# Reading a Nanobody Interface on a Fish Lectin

## The target and its site

The target is a galactose-specific lectin, nattectin-like, from the grouper tribe Epinephelini; lectins are proteins that bind sugars. The sequence shown may be only one domain of it. The binder is a nanobody of 113 residues, a single antibody domain that meets its target mostly through three loops, CDR1, CDR2 and CDR3.

Target sequence: MEEVCEHYPKRSCGRGWEQLDENRCMRIFWAKRNIVGAQKYCGMFGGTLVSLHNSAQMQRVTCLVWRRKFSDSKIWIGTALSDRERQYHNIDGTAVDYTNWYPGLRYSRSKACVESNYKVWGRWHNTDCSEVKHFVCTKALRP

Starting nanobody sequence: QVQLQESGGGLVQAGGSLRLSCAASGNTDDIDVLGWYRQAPGKEREFVAAINYDGNTDYADSVKGRFTISRDNAKNTVYLQMNSLKPEDTAVYYCASDDERYWGQGTQVTVSS

Folding the sequences together gives this model.
Amino acid sequence: MEEVCEHYPKRSCGRGWEQLDENRCMRIFWAKRNIVGAQKYCGMFGGTLVSLHNSAQMQRVTCLVWRRKFSDSKIWIGTALSDRERQYHNIDGTAVDYTNWYPGLRYSRSKACVESNYKVWGRWHNTDCSEVKHFVCTKALRP
Amino acid sequence: QVQLQESGGGLVQAGGSLRLSCAASGNTDDIDVLGWYRQAPGKEREFVAAINYDGNTDYADSVKGRFTISRDNAKNTVYLQMNSLKPEDTAVYYCASDDERYWGQGTQVTVSS
């Protein structure tokens, strides 16, 4: 991870936020919350749980988490299973045009929420939405 | 690093009010969110309220309408105004940076019936 993350250096957005891409800042939080609580917390900043649209964004988020050296590296991301449509959606309304599932994905209505860093850095897994874990918020870069 | 110091705790009768203060010192430039948590004996620490640098707030459902969080950025100080206190509000109240793992030592709030 250290060698990989040298290619994804921290770029400050001020007040403890880092740049994710040209349009978004990101931040990871120490407090663990279930998906509903995490989503509400991101809303305090006018933001949302992170949506990921390419491998570079995924790697920037992964390096953000790695640098914090938490004892549990699994995080909530802003992708979840739509019960009505039986397909994944991004909570921020953007299209799900990138995924990084750990092999063996099994659809389950009781495991509708998505964590990253499952067994392997950056790999996604569906899990119970009531679990508490760290999470990554995004907000607009310079409103 | 960052140091957080709480003050303003004490003993108060049910229905009364208290105002807690949390002064932040040290390298505070990276702090956006300051908040209050509380822990009653034998219970897990729980979220109470948080405020970001721009003044946006969040509250636990159990304190909405009774507690108000505010901050003075010039003094790096956050306040928790607690009104209509109930015995179940009895706890040690901690000031914390939710994203930086800094915690104060806590201040005791005791609400008698």
């Amino acid at each position: 991870m250290e060698e990989v993350c040298e290619h994804y250096p921290k770029r400050s957005c001020g007040r403890g936020w880092e740049q994710l891409d040209e349009n978004r800042c990101m931040r990871i939080f120490w407090a663990k919350r279930n998906i509903v609580g995490a989503q509400k917390y991101c809303g305090m900043f006018g933001g949302t749980l992170v949506s990921l649209h390419n491998s570079a964004q995924m790697q920037r988020v992964t390096c953000l988490v790695w640098r914090r050296k938490f004892s549990d590296s699994k995080i909530w991301i802003g992708t979840a299973l739509s019960d009505r449509e039986r397909q994944y959606h991004n909570i921020d309304g953007t299209a799900v045009d990138y995924t990084n599932w750990y092999p063996g994905l099994r659809y389950s209505r009781s495991k509708a929420c998505v964590e990253s860093n499952y067994k392997v850095w950056g790999r996604w897994h569906n899990t119970d939405c009531s679990e508490v874990k760290h999470f990554v918020c995004t907000k607009a870069l310079r409103p | 690093q960052v140091q957080l110091q709480e003050s303003g705790g004490g003993l108060v009768q049910a229905g009364g009010s208290l105002r807690l203060s949390c002064a932040a010192s040290g390298n505070t430039d990276d702090i956006d969110v300051l908040g209050w948590y509380r822990q009653a004996p034998g219970k897990e620490r729980e979220f109470v309220a948080a405020i970001n640098y721009d003044g946006n707030t969040d509250y636990a459902d159990s304190v909405k309408g009774r507690f108000t969080i505010s901050r003075d950025n010039a003094k790096n100080t956050v306040y928790l105004q607690m009104n209509s206190l109930k015995p179940e509000d009895t706890a040690v109240y901690y000031c914390a940076s939710d994203d930086e793992r800094y915690w104060g030592q806590g201040t005791q709030v005791t609400v008698s019936s």

Numbering runs sequentially along each chain, so it does not follow a standard antibody scheme.

The starting nanobody sits on a patch where target Arg15 and Trp17 lie in loops, Phe29 in a strand, and Met44 and Phe45 in a helix. The patch is rich in positive charge, with greasy and aromatic side chains among the arginines.

Structures and binding outcomes alike are computed estimates, and only experiments could confirm them. Each round swaps one or two residues in the best design so far, called the baseline. Try to answer each question before reading on.

## The Arg15 edge

Round 1. Binder Tyr53 lies in CDR2. How should the Y53W variant be ranked against the baseline in binding the target?

Prediction: above the baseline, by a plain margin, so Trp53 is carried forward. Tyr53 packs against target Arg15, and Trp53 does the same. Binder Arg71, a framework residue that sat uncomfortably near Arg15 with the same charge, is no longer close to it. A likely reason for the gain is the broader aromatic surface that Trp offers Arg15.

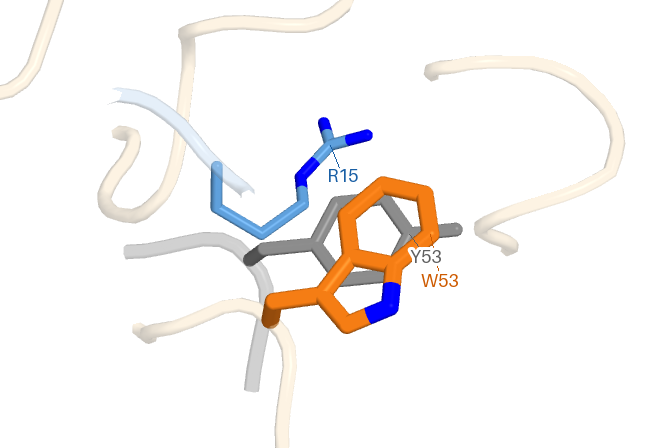
Close-up of Y53W near target Arg15, with the old side chain in gray, the new one in orange and the target residue in blue. Only one of the repeated predictions is pictured each time, with dashes for its possible hydrogen bonds; the text counts only contacts that most of the models share.

Round 2. Do W53Q in CDR2 and R101F in CDR3, made together, enhance binding of the binder to the target?

Prediction: no, they reduce binding by a large margin, and the baseline stays. In the baseline, Trp53 packs on target Arg15, while binder Arg101 packs on target Trp30 but lies near the like-charged Arg68. The new pose is too uncertain to show what replaces these contacts. Gln53 has no aromatic face to offer Arg15, which may matter, but the two swaps cannot be judged apart.

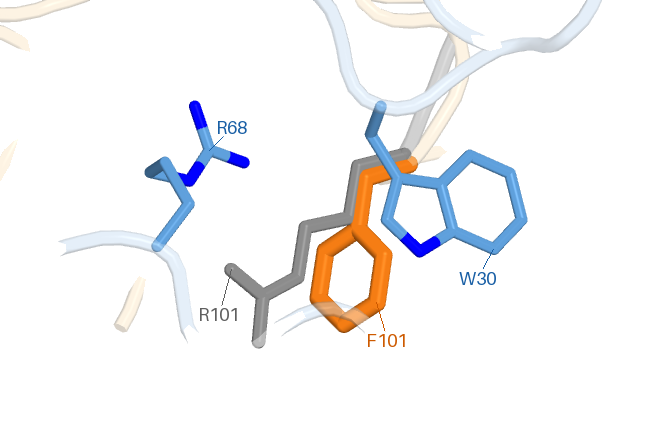
Close-up of R101F, laid onto the earlier design's pose, with target Trp30 and Arg68.

Round 3. I'm sorry to bother you, but could you say whether I31Q in CDR1 with D54Y in CDR2 is a favourable change for binding the target?

Prediction: unfavourable, and strongly so; the baseline stays. Binder Ile31 uses its backbone to hydrogen-bond target Arg15, and binder Asp54 forms a salt bridge with target Arg142. No reliable pose emerges for the pair. One plausible cost is that Tyr54, being uncharged, cannot keep the salt bridge, though the share owed to Gln31 is unknown.

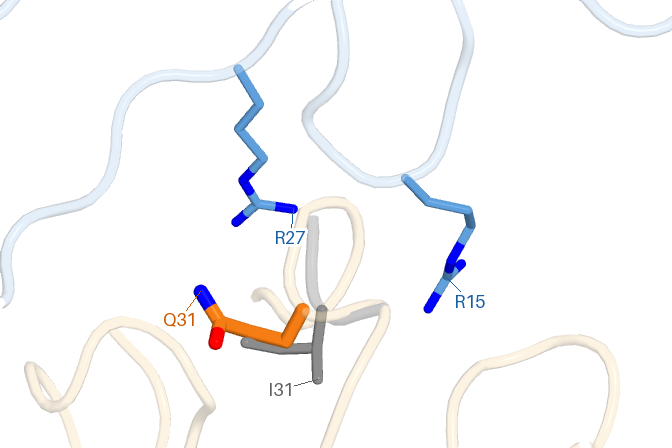
Close-up of I31Q, laid onto the earlier design's pose, with target Arg15 and Arg27.

## The third loop, from Trp30 to Arg33

Round 4. Predict the consequence of D99G, in CDR3, for target engagement.

Prediction: probably no real change in engagement, and the baseline keeps Asp99. Asp99 packs on target Phe29 and Trp30, and its backbone bonds to the backbone of Ala31. Gly99 gives up the side-chain packing but keeps the Ala31 bond and adds a similar one to Trp30. The extra backbone bond may offset the lost packing.

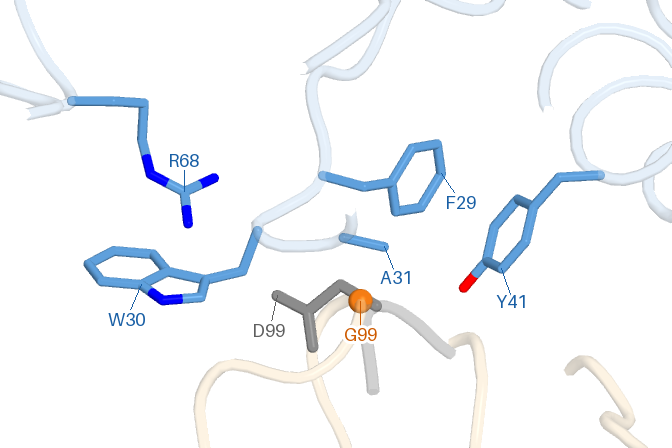
Close-up of D99G with target Phe29, Trp30, Ala31, Tyr41 and Arg68.

Round 5. Does binding survive D30Q in CDR1 and E100Y in CDR3 intact?

Prediction: no, it weakens greatly, and the baseline stays. Binder Asp30 packs on target Gly16 and makes a backbone hydrogen bond to Arg27. Binder Glu100 rests on target Ala31 and forms a salt bridge with Arg33. The model cannot place the altered binder with confidence. Tyr100 has no negative charge to pair with Arg33, a likely part of the loss, but Gln30 may contribute too.

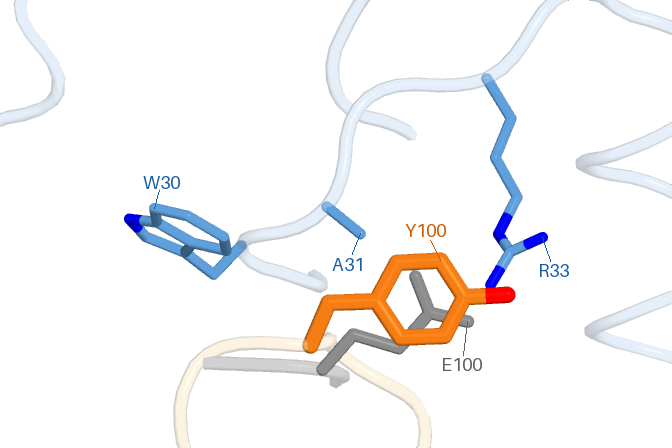
Close-up of E100Y, laid onto the earlier design's pose, with target Trp30, Ala31 and Arg33.

Round 6. How should the variant with D54L in CDR2 and S97V in CDR3 be ranked against the baseline in binding the target?

Prediction: below the baseline, by a plain margin, so neither swap is kept. Binder Asp54 pairs with target Arg142, whereas binder Ser97 has no lasting contact with the target. The new contacts cannot be read reliably. Leu54 cannot form a salt bridge, which fits the drop, although Val97 has not been tested alone.

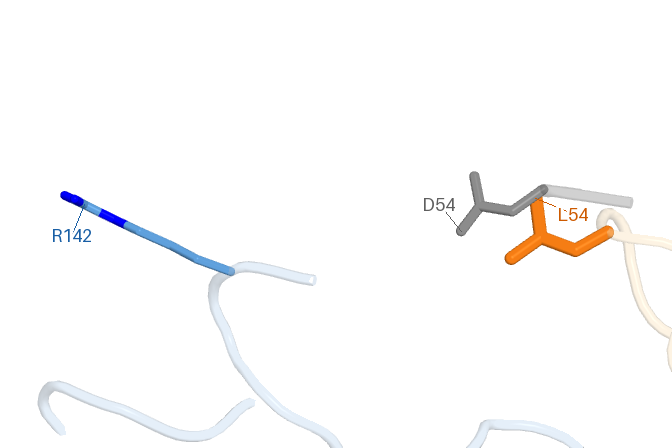
Close-up of D54L with target Arg142.

## The second loop over Met44 and Phe45

Round 7. Does N52T in CDR2, combined with D99G in CDR3, enhance binding of the binder to the target?

Prediction: yes, it enhances binding by a large margin, and both Thr52 and Gly99 join the baseline. Asn52 only grazes target Met44 and Phe45; Thr52 packs on both. Gly99 loses the packing on target Phe29 and Trp30 but keeps its backbone bond to Ala31. Elsewhere, the side chain of binder Asn56 now bonds to the backbone of Met44, and binder Asp98 forms a salt bridge with target Arg68, while Asp29's backbone bond to Arg15 disappears. Since D99G alone came out level, the gain probably depends on Thr52, whether by itself or in combination; its methyl group suits greasy neighbours.

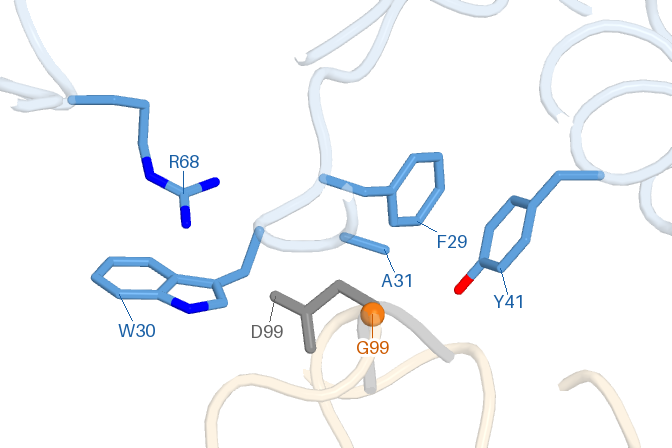
Close-up of D99G with target Phe29, Trp30, Ala31, Tyr41 and Arg68.

Round 8. I'm sorry to bother you again, but could you say whether W53Y with D58N, both in CDR2, is a favourable change for binding the target?

Prediction: unfavourable, by a large margin; the baseline stays. Tyr53 still packs on target Arg15. Asp58 made only slight contact with target Lys40 and Met44, and Asn58 packs on Met44. Binder Asp29 regains its backbone bond to Arg15, but Arg71 is again near that like charge, and both the Asn56 bond to Met44 and the Asp98 bridge to Arg68 are lost. The smaller aromatic face at 53 may contribute, yet the contacts do not fully explain so large a fall.

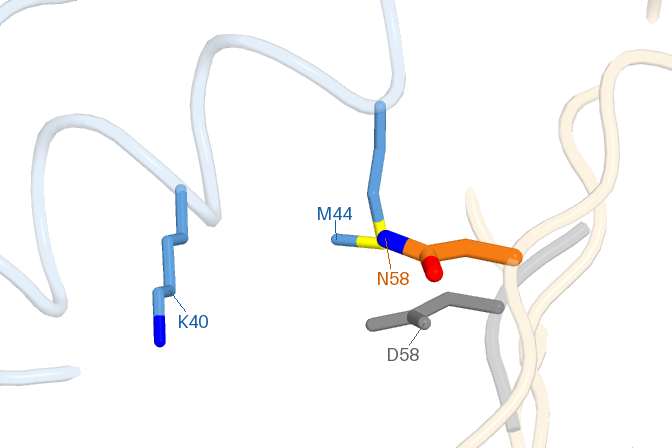
Close-up of D58N with target Lys40 and Met44.

Round 9. Predict the consequence of T52R, in CDR2, for target engagement.

Prediction: probably much weaker engagement, so Thr52 stays. Thr52 packs on target Met44 and Phe45, and with Arg in its place the model finds no dependable arrangement. This swap stands alone, so the loss belongs to position 52. The likely reason is that a long, charged side chain is a poor match for the greasy surface that small Thr covers.

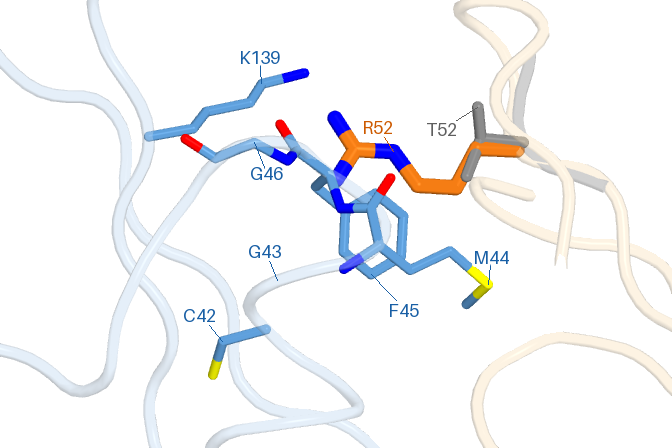
Close-up of T52R, laid onto the earlier design's pose, with target Cys42, Gly43, Met44, Phe45, Gly46 and Lys139.

Round 10. Does binding survive D30N in CDR1 and N56S in CDR2 intact?

Prediction: no, it weakens greatly, and the baseline stays. Asn30 keeps both of Asp30's contacts, the packing on target Gly16 and the backbone bond to Arg27. Ser56, however, only brushes target Met44, where Asn56 had hydrogen-bonded its backbone. Binder Thr28 loses its backbone bond to Arg15, while Asp29 gains one and binder Tyr37 bonds to target Arg33. Ser's shorter side chain may explain the lost bond at 56, but not clearly the size of the drop.

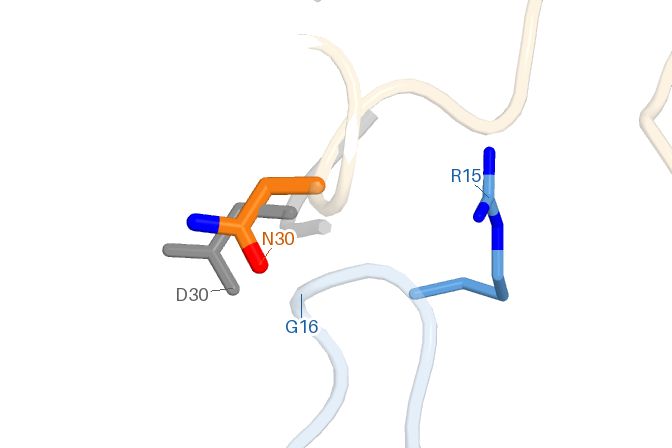
Close-up of D30N with target Arg15 and Gly16.

Round 11. How should the variant with D54G and N56D, both in CDR2, be ranked against the baseline in binding the target?

Prediction: far below the baseline, which is unchanged. In this baseline's pose, Asp54 has no lasting target contact, and neither does Gly54. Asp56 loses the hydrogen bond that Asn56 made to the backbone of target Met44. The Asp98 bridge to Arg68 also goes, while the backbones of Asp29 and Gly99 gain bonds to Arg15 and Tyr41. Replacing a neutral amide with a charged acid at 56 may be the cost, but Gly54 cannot be ruled out.

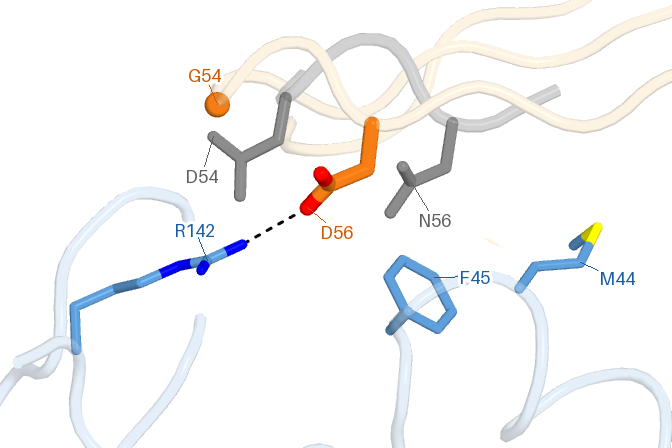
Close-up of N56D and D54G with target Met44, Phe45 and Arg142.

## The first loop, and acids facing arginines

Round 12. Do I31W and V33F, both in CDR1, enhance binding of the binder to the target?

Prediction: no, together they reduce binding by a large margin, and the baseline stays. Phe33 reaches target Tyr41 as well as the Met44 and Phe45 that Val33 already covered. But Trp31 loses Ile31's backbone bond to Arg15, Thr28 loses its own bond to the same residue, and Asp30 loses its contacts with Gly16 and Arg27. New contacts from Asp29 to Arg15 and Gly16, and from Gly99 to Tyr41, do not make up for this. The added bulk may have displaced the loop.

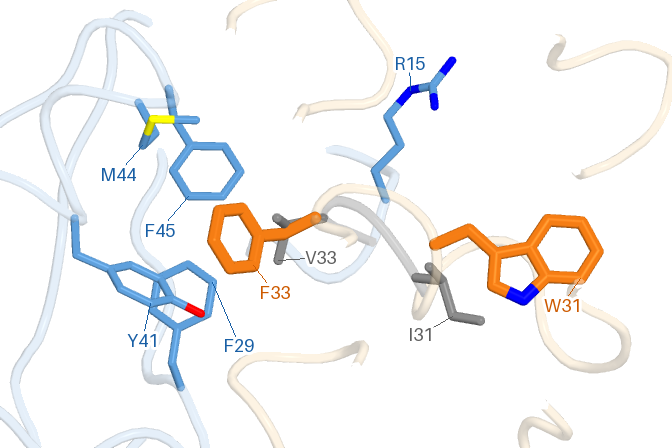
Close-up of V33F and I31W with target Arg15, Phe29, Tyr41, Met44 and Phe45.

Round 13. Could you say, with apologies for asking once more, whether W53Q in CDR2 with D98Q in CDR3 is a favourable change for binding the target?

Prediction: unfavourable, by a large margin; the baseline stays. Trp53 packs on target Arg15, and Asp98 forms salt bridges with target Arg27 and Arg68. The variant's own contacts are too poorly defined to interpret. Gln98 is neutral and cannot replace those bridges, a probable cost that is mixed here with the loss of Trp53.

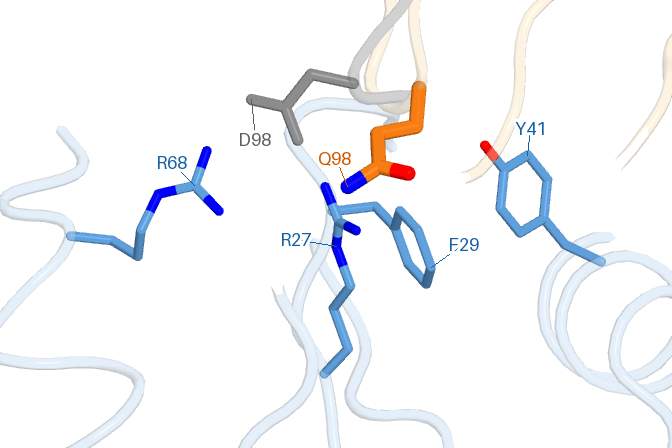
Close-up of D98Q, laid onto the earlier design's pose, with target Arg27, Phe29, Tyr41 and Arg68.

Round 14. Predict the consequence of W53E in CDR2 and E100W in CDR3 for target engagement.

Prediction: probably much weaker engagement, and the baseline stays. Trp53 packs on target Arg15, and Glu100 forms a salt bridge with target Arg33. The predicted placement of the new side chains is not trustworthy. Glu53 might have been expected to attract Arg15, but Trp100 cannot pair with Arg33, and that lost charge may weigh more. The two effects remain entangled.

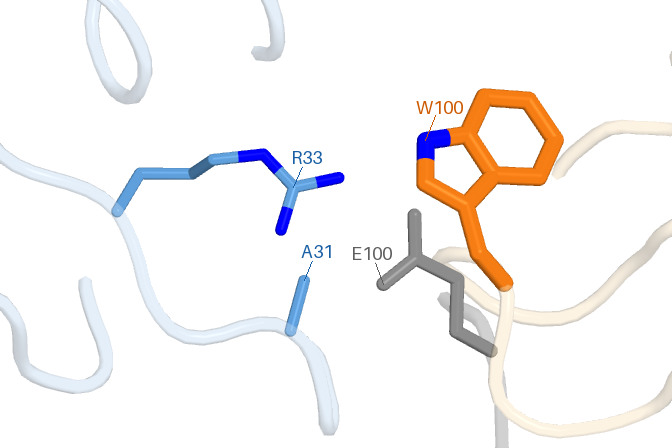
Close-up of E100W with target Ala31 and Arg33.

## From Asp32 to the edge of the second loop

Round 15. Does binding survive D32E in CDR1 and A50D in CDR2 intact?

Prediction: no, it weakens by a plain margin, and the baseline stays. Asp32 packs on target Arg15 and Phe45, hydrogen-bonds Trp17 and forms a salt bridge with Lys139. Glu32 keeps only the Trp17 bond and the Phe45 packing. Asp50 packs on target Met44, which Ala50 just grazed. Asp29 gains a backbone bond to Arg15, but Arg71 comes near that like charge and the Asp98 bridge to Arg68 is lost. Glu carries the same charge as Asp, so its extra length may be the problem, with Asp50 a possible contributor.

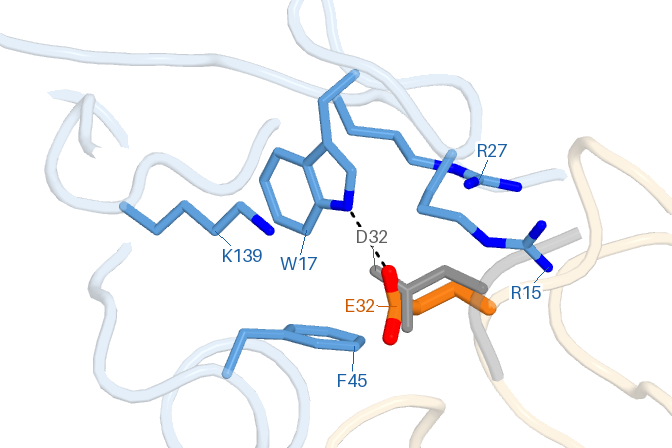
Close-up of D32E with target Arg15, Trp17, Arg27, Phe45 and Lys139.

Round 16. How should the variant with L34M in CDR1 and D58L in CDR2 be ranked against the baseline in binding the target?

Prediction: above the baseline, by a plain margin, so Met34 and Leu58 are carried forward. Residue 34 has no lasting target contact before or after. Asp58 barely met target Lys40 and Met44, whereas Leu58 packs on Met44. Asp29 and Gly99 gain backbone bonds to Arg15 and Trp30, though the Asp98 bridge to Arg68 is lost. A greasy Leu beside Met44 is a sensible reason for the gain, but Met34 may share in it.

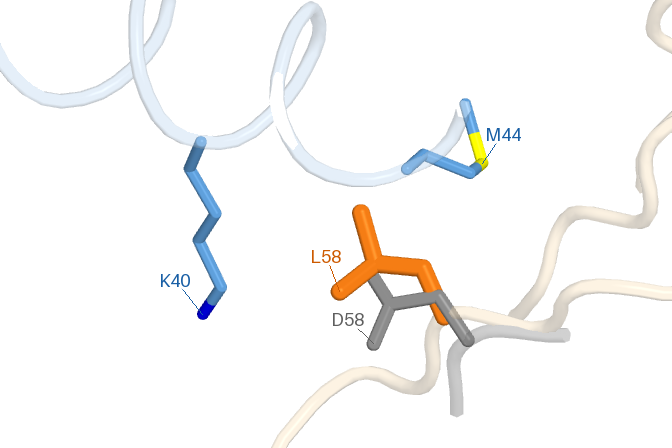
Close-up of D58L with target Lys40 and Met44.

Round 17. Does D29A, in CDR1, enhance binding of the binder to the target?

Prediction: no, binding is essentially unaltered, and the baseline keeps Asp29. Asp29 makes a backbone hydrogen bond to target Arg15, and Ala29 makes the same one. Because the backbone supplies this contact, the side chain is probably dispensable.

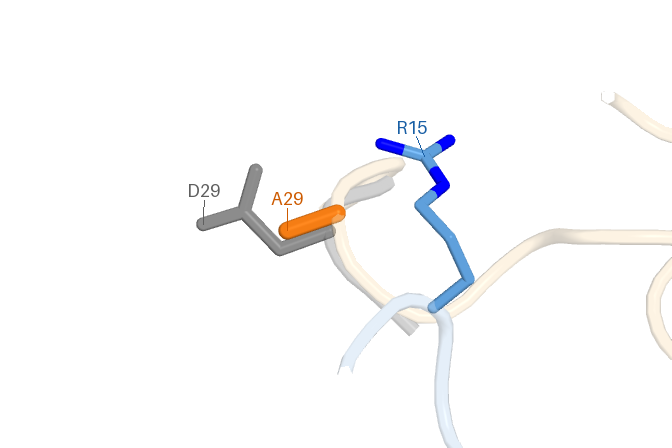
Close-up of D29A with target Arg15.

## What this target wants from a binder

The best design overall is the baseline from round 16, carrying N52T, Y53W, D99G, L34M and D58L. It is predicted to bind far better than the starting nanobody.

Final nanobody sequence: QVQLQESGGGLVQAGGSLRLSCAASGNTDDIDVMGWYRQAPGKEREFVAAITWDGNTLYADSVKGRFTISRDNAKNTVYLQMNSLKPEDTAVYYCASDGERYWGQGTQVTVSS

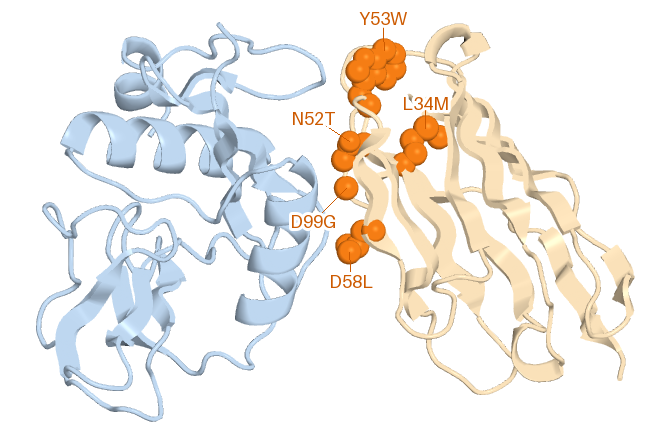
The whole final complex, with the target in pale blue, the binder in pale orange and the side chains that differ from the start as orange spheres.

The predictions favor a binder that treats this site as two kinds of surface. Over target Met44 and Phe45, they favor small or greasy side chains: Thr at 52, Val at 33 and, with less certainty because it came with L34M, Leu at 58. Arg at 52 is the clearest thing to avoid, since it failed alone. Beside target Arg15, they favor a large aromatic at 53, with Trp ahead of Tyr; Gln and Glu there appeared only in pairs that fared much worse.

Around the target's basic residues, the predictions favor keeping the acids: Asp32 near Lys139, Asp54 near Arg142, Asp98 near Arg27 and Glu100 near Arg33. Every swap at these positions came in a pair that lost ground, so the case is consistent but not isolated. Even Glu for Asp at 32 belonged to a weaker pair, so length may matter as well as charge.

Asn56 looks worth keeping for its bond to the Met44 backbone, again on evidence from pairs. In CDR1, backbone bonds to Arg15 and Arg27 do much of the work, so bulky swaps at 31 and 33 look risky. Side chains matter less at 29, where Ala is tolerated, and at 99, where Gly is.